# Side-chain choices in a minibinder against a Bradyrhizobium response regulator

The binder covers a largely nonpolar surface of this Bradyrhizobium response regulator, where a helix lies beside a proline-containing loop, with charged residues around the margins.

Target sequence: MSNAVRVLVVEDEALICSFIEDALSDGGFEACSVHSGEAAMSTFRDGRKQCRALLTDVNLGDGISGWELARQVREITPGFPVVYMTSASAPDWKSQGVDGSLLIEKPFAPAQLAAAVSQLLDTGASLGRTTSPAMMGGGSEDRQRGGDPLWS

Starting 71-residue minibinder: MITIRVNPDWIADLDPDPDDPRSYLVYFRRVGSSEKVEPPFPVPKHLAATPRRARLVLLALFKMFESAQRQ

Structure prediction before any mutation:
């Protein structure tokens, strides 16, 4: 069993999903792949996969969108890391994307995907350094405590 | 340089990456045209190590590319 960080991947097109799985594996991650928003929520609620991030296409066919999926995931786990994949809707990301998320435009190269996931998870790790409420940047409500104490 | 017909209308060119000998730079162009779409997509050679794997990677990348064209 690999100790790789698991990423919940939501992509309804099987060829693209396989490409993403290969790209994540090259980056040292393990993909837990599903093909709809509903399957993603079921997998997330189950919790047995222990995914550390959500990587979702915005357009998921006839079910819930990636925008709504991420909001539902964040209702359960505030601050859960999210990367959106989209064909063209950067303006929609500003209005619909969850706070602190990243956007990757299709088409993307394998290394580009892996780097985005790494960046997001590294930023999350940085936020776990101290429990002090000292000024950690902008001073907005964006500061997440997550209830996590420092373990280093 | 490797050239692969993706479908009746599109070709993928896999050129050597001058900055990384372990990668290809993948360019798409229409059949009958010399005009490559910029920018290329760097793809590690090991993901395209066999003709079958190369074709699957290119089809996935092209499907994302095609979807973006339809916006």
């Amino acid at each position: 069993m690999s100790n790789a960080v698991r990423v919940l991947v939501v992509e309804d097109e099987a060829l693209i999903c396989s490409f993403i799985e290969d790209a994540l594996s090259d980056g040292g991650f393990e993909a837990c792949s599903v093909h709809s928003g509903e399957a993603a929520m079921s997998t997330f609620r189950d919790g047995r996969k222990q995914c550390r991030a959500l990587l979702t296409d915005v357009n998921l066919g006839d079910g819930i969108s990636g925008w709504e999926l991420a909001r539902q995931v964040r209702e359960i786990t505030p601050g859960f890391p999210v990367v959106y994949m989209t064909s063209a809707s950067a303006p929609d990301w500003k209005s619909q994307g969850v706070d602190g998320s990243l956007l990757i435009e299709k088409p993307f190269a394998p290394a580009q995907l892996a780097a985005a996931v790494s960046q997001l998870l590294d930023t999350g790790a940085s936020l776990g350094r101290t429990t002090s409420p000292a000024m950690m940047g902008g001073g907005s409500e964006d500061r997440q405590r997550g209830g996590d104490p420092l373990w280093s | 340089m490797i050239t692969i017909r993706v479908n009746p209308d599109w070709i993928a060119d896999l050129d050597p990456d001058p900055d990384d000998p372990r990668s290809y730079l993948v360019y798409f162009r229409r059949v009958g045209s010399s005009e490559k779409v910029e920018p290329p997509f760097p793809v590690p050679k090991h993901l395209a190590a066999t003709p079958r794997r190369a074709r699957l990677v290119l089809l996935a990348l092209f499907k994302m590319f095609e979807s973006a064209q339809r916006q």

Every structure and outcome here is computed, with mutants judged on predicted interfaces and not by experiment. Each mutant makes one substitution in the working design, meaning the best binder so far.

## The binder's loop, strand and helix contacts

The substitution p.His46Phe replaces a loop histidine that rests against target Asp26 and hydrogen-bonds to it. Predicted binding is much weaker. The mutant cannot be placed reliably on the target, probably because phenyl offers the carboxylate no hydrogen bond.

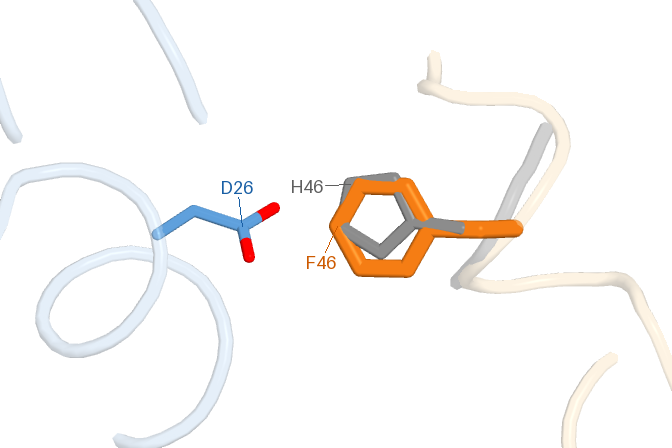
The p.His46Phe mutant is overlaid on the earlier pose near target Asp26, with the old side chain gray, the new one orange and target residues blue. Here and below, any dashes link polar atoms that lie close in one sampled model; a bond that most other predictions lack is treated as absent in the text.

On the binder helix, Met64 nestles among target Ile16, Phe19, Lys106, Pro107 and Phe108. With p.Met64Leu, the design is predicted to bind far worse. Its position becomes uncertain, suggesting that branched leucine cannot reproduce the fit of long, flexible methionine.

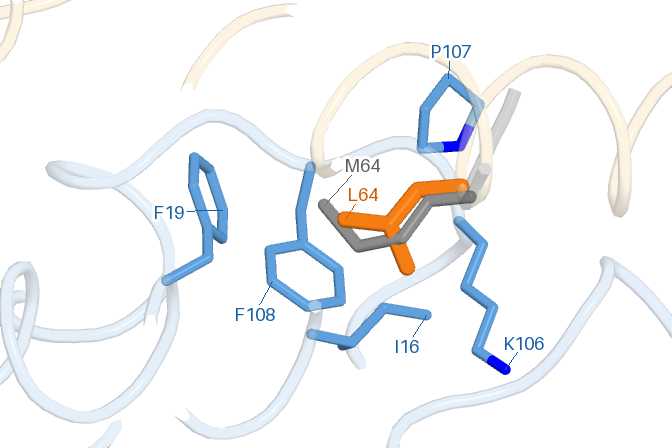
Target Ile16, Phe19, Lys106, Pro107 and Phe108 surround p.Met64Leu.

Back in the loop, p.Leu47Ala shortens a side chain that leans on target Pro110. This is computed to be unfavorable. Alanine makes no lasting target contact, so leucine's nonpolar reach seems to matter.

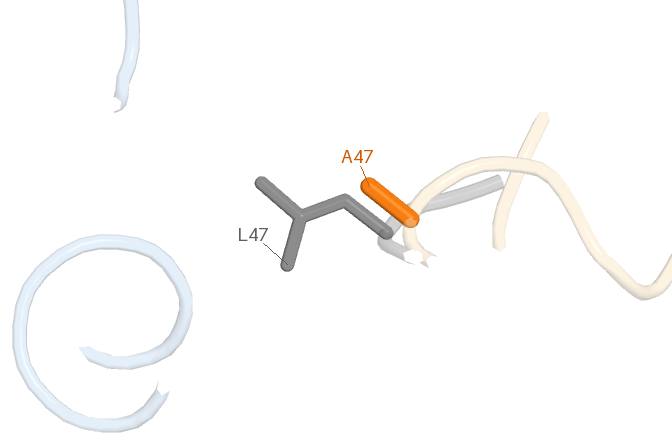
The p.Leu47Ala site is shown with the old binder overlaid on the new pose.

Next, p.Met64Val puts valine into methionine's seat between the target's helix and its Lys106–Phe108 stretch. The mutant underperforms badly in silico. No dependable binding arrangement emerges, plausibly because valine is shorter and branches next to the backbone.

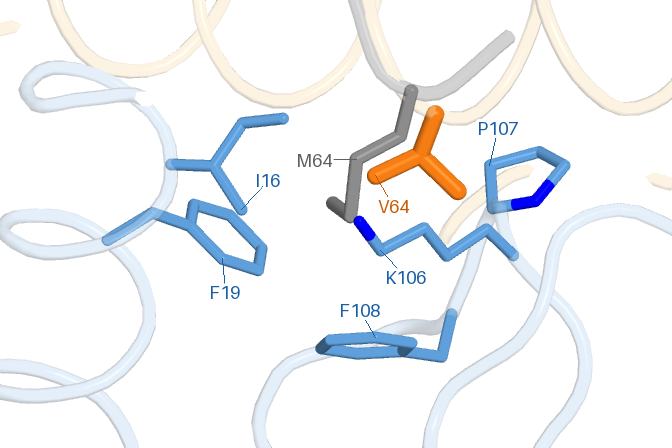
The p.Met64Val mutant is overlaid on the earlier pose among target Ile16, Phe19 and Lys106–Phe108.

The binder's strand residue Pro42 sits against target Ala109, and p.Pro42Phe gives it an aromatic side chain. Predicted binding is far weaker. The model finds no convincing placement, perhaps because the bulky ring cannot fit where compact proline does.

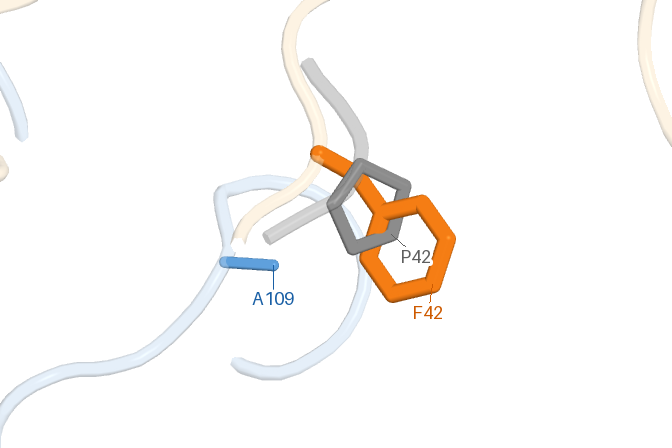
The p.Pro42Phe mutant is overlaid on the earlier pose beside target Ala109.

With p.Leu47Lys, a charged residue replaces the leucine touching target Pro110. The change is computed to be strongly unfavorable. The complex is poorly defined, and the likely problem is a water-loving charge at a nonpolar contact.

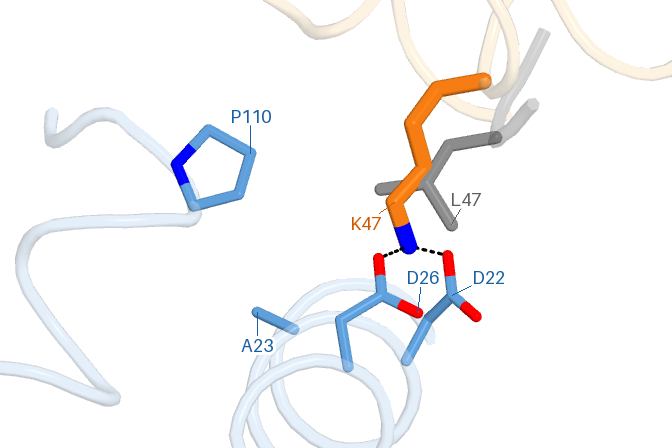
Target Asp22, Ala23, Asp26 and Pro110 are drawn around p.Leu47Lys.

The substitution p.Pro42Ser exchanges the proline on target Ala109 for a small polar residue. This mutant is predicted to bind worse. Serine only grazes target Ala109 and Pro110. Taken with the phenylalanine result, this suggests that proline's compact, rigid ring suits the position.

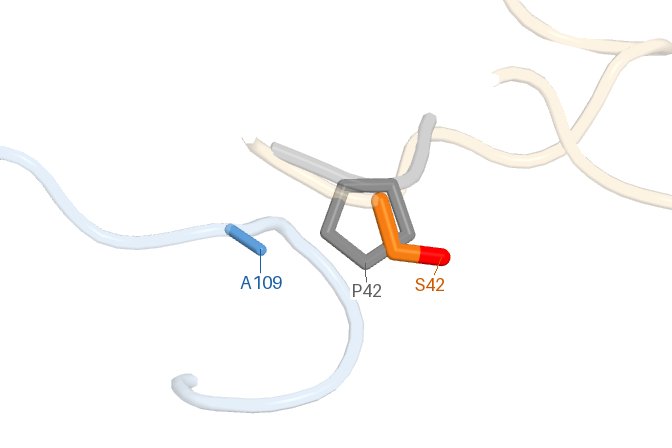
The p.Pro42Ser substitution appears beside target Ala109.

## Along the binder helix, and a strand outside the interface

Binder Ser67 lightly brushes target Ser87, and p.Ser67Gln lengthens it while keeping it polar. Predicted binding is stronger, and the mutant becomes the working design. Gln67 hydrogen-bonds to target Lys106, so the gain probably comes from an amide reaching a partner too distant for serine.

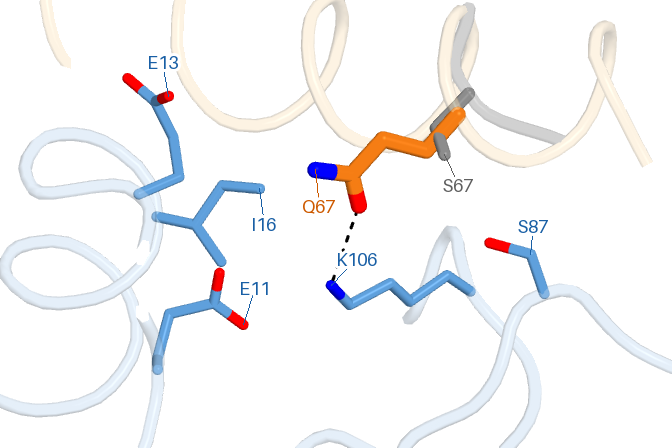
Target Glu11, Glu13, Ile16, Ser87 and Lys106 surround p.Ser67Gln.

Now p.Met64Leu is tried alongside Gln67, replacing the methionine that contacts target Ile16, Phe19 and Lys106–Phe108. The mutant is predicted to bind much worse. Leucine touches those same residues, while binder Lys63 gains a salt bridge to target Glu13 and binder Ala68 settles against target Lys106. These contacts do not explain the loss, though leucine may fill the space less snugly.

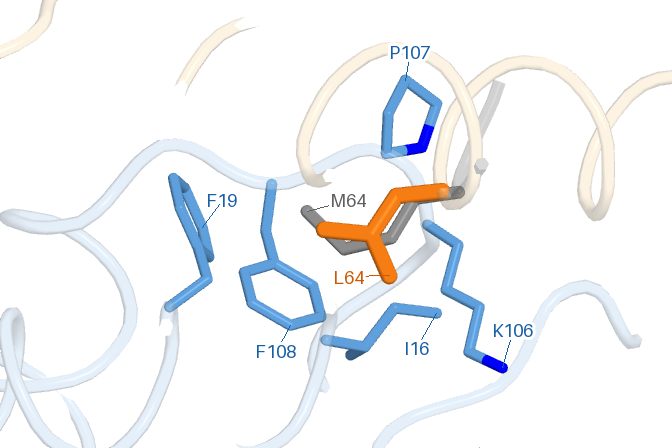
The p.Met64Leu substitution is shown amid target Ile16, Phe19 and Lys106–Phe108.

In the binder's first strand, p.Asn7Ser changes a residue with no persistent target contact. It outperforms the working design in silico and is carried forward. Serine does not engage the target either, and binder Val57 loses its contact with target Phe19, so the interface offers no clear reason for the gain.

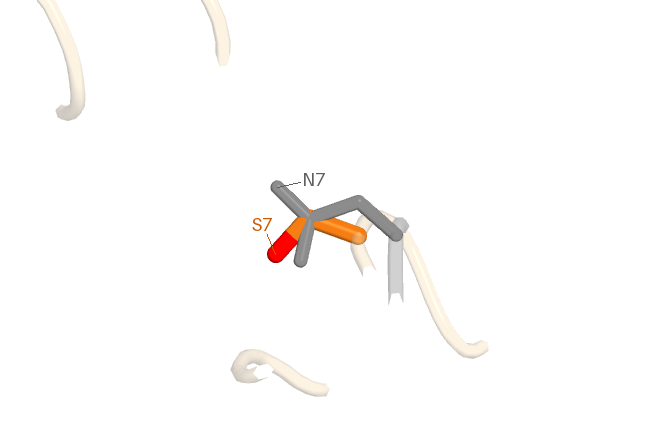
The p.Asn7Ser site is shown with the old binder superimposed on the new pose.

On the helix, p.Ala68Thr enlarges a residue that just skims target Ser87, Lys106 and Pro107. Predicted binding is weaker. Threonine makes firmer contact with target Ser87, but its branched side chain may crowd this edge or suit the helix less well than alanine.

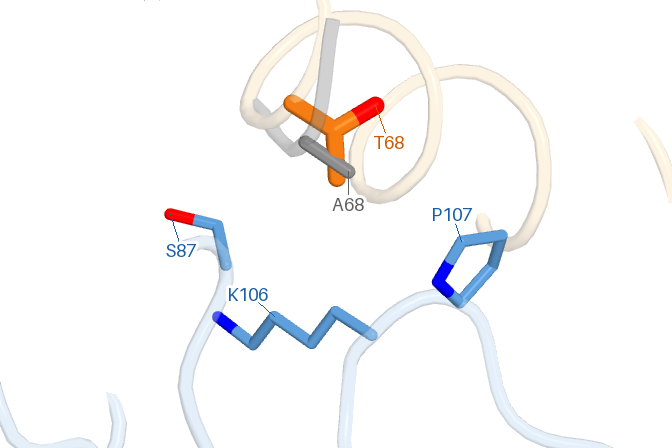
Target Ser87, Lys106 and Pro107 are drawn near p.Ala68Thr.

Binder Lys63 lies along target Glu13 and Ile16, here forming a salt bridge with the glutamate. After p.Lys63Leu, predicted binding is about the same, and lysine stays. Leucine contacts target Leu15 and Ile16, so added nonpolar packing may offset the lost charge pair.

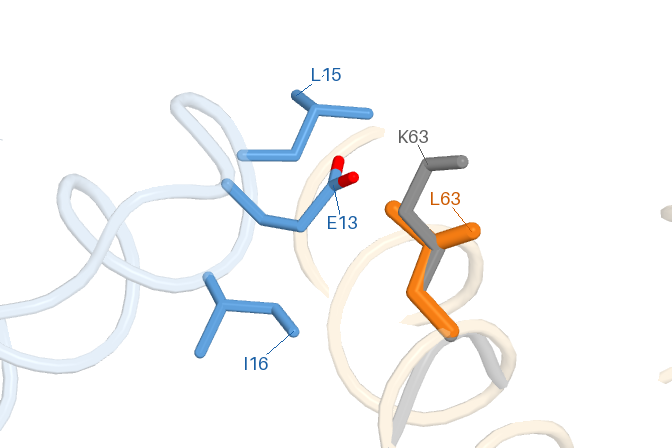
The p.Lys63Leu substitution appears with target Glu13, Leu15 and Ile16.

The substitution p.Ala60Thr adds bulk and a hydroxyl where the binder helix meets target Leu15 and Phe19. It is computed to be highly unfavorable. Threonine keeps those neighbors and also reaches target Ile16. Presumably this close, greasy spot suits a methyl group better than a larger, partly polar side chain.

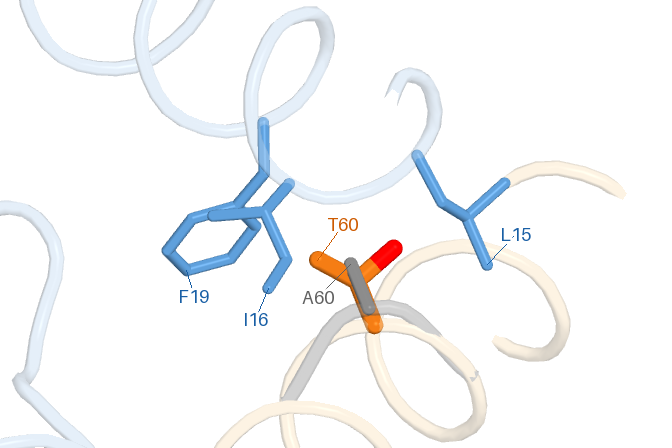
Target Leu15, Ile16 and Phe19 are shown around p.Ala60Thr.

## Around the target's Lys106–Ala109 loop

On the binder strand, p.Phe41Ile replaces an aromatic ring resting on target Pro107. The mutant is predicted to bind better and becomes the working design. Isoleucine touches target Ala109 as well as Pro107, although binder Phe65 eases away from that proline. A likely explanation is that isoleucine both favors strands and follows this loop's contour better.

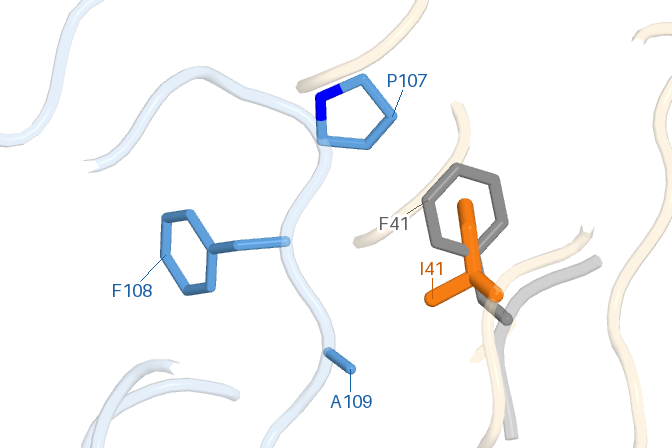
The p.Phe41Ile substitution is shown with target Pro107, Phe108 and Ala109.

With p.Gln67Glu, the amide hydrogen-bonded to target Lys106 becomes a carboxylate. Predicted binding is essentially unchanged, so glutamine remains. Glutamate forms a salt bridge with target Lys106, and binder Lys63 regains its intermittent one with target Glu13. However, the new charge lies near target Glu11 and Asp57, and repulsion may cancel the benefit.

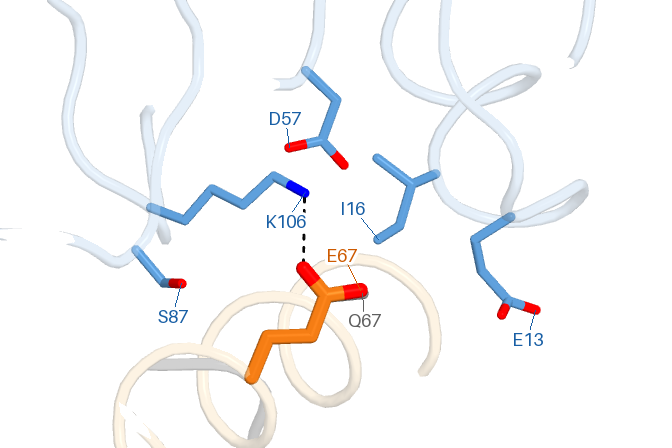
Target Glu13, Ile16, Asp57, Ser87 and Lys106 surround p.Gln67Glu.

The substitution p.Met64Ala trims the side chain spanning target Ile16, Phe19 and Lys106–Phe108 to a methyl group. In silico, it underperforms by a wide margin. Alanine reaches only target Lys106 and Pro107. Binder Val57 and Phe65 regain contact with target Phe19 and Pro107, respectively, but apparently cannot compensate for the vacated space.

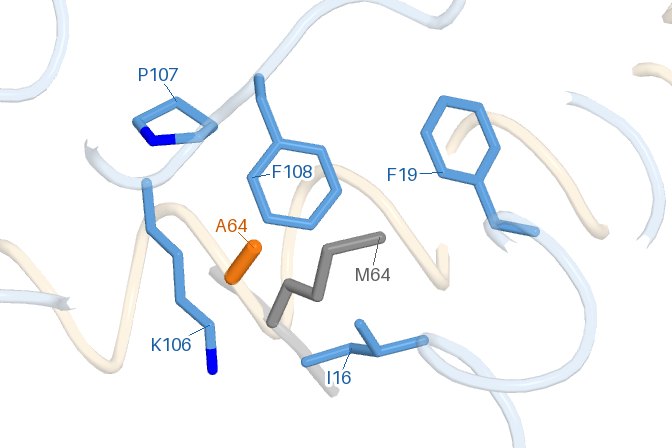
The p.Met64Ala substitution is drawn with target Ile16, Phe19 and Lys106–Phe108.

Binder Phe65 makes only glancing contact with target Pro107, and p.Phe65Trp enlarges its ring system. The change is computed to be roughly neutral and is not kept. Tryptophan sits more fully on that proline, suggesting that extra contact here adds little.

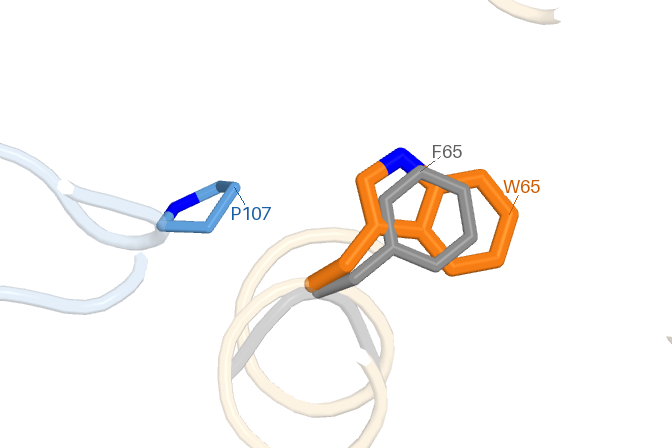
The p.Phe65Trp substitution appears beside target Pro107.

## The interface as a whole

The best design combines p.Ser67Gln, p.Asn7Ser and p.Phe41Ile. It is predicted to bind far better than the start, with a confidently modelled interface.

Final sequence: MITIRVSPDWIADLDPDPDDPRSYLVYFRRVGSSEKVEPPIPVPKHLAATPRRARLVLLALFKMFEQAQRQ

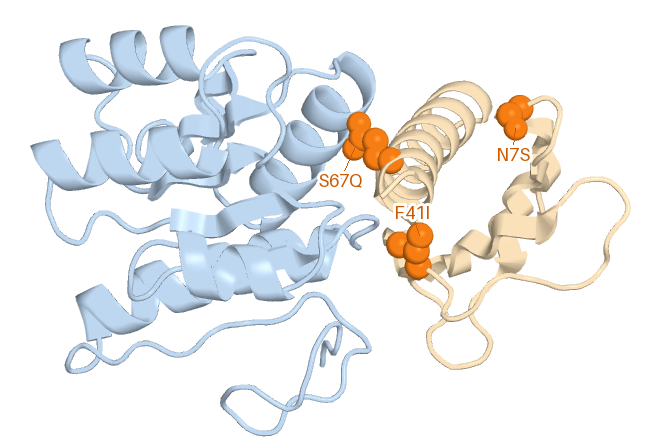
The final complex shows the target in pale blue and the binder in pale orange, with orange spheres marking side chains that differ from the start.

The predictions favor a closely fitted nonpolar center: long, unbranched Met64 on the binder reaching between the target's helix and loop, small Ala60 against target Leu15 and Phe19, and binder Leu61 also on that phenylalanine. Along the target's Pro107–Pro110 stretch, they favor binder Ile41, compact Pro42 and nonpolar Leu47, accompanied by the unvaried Pro44. At the margins, they favor hydrogen bonds from binder His46 to target Asp26 and from binder Gln67 to target Lys106. Binder Ser7 is preferred for unclear reasons.

On the binder, the predictions argue against shortening or branching residue 64, threonine at 60 or 68, phenylalanine at 42 or 46, serine at 42, and alanine or lysine at 47. Positions 63 and 65 look more tolerant. Overall, they favor side chains matched to the local shape and polarity over those that simply add contacts.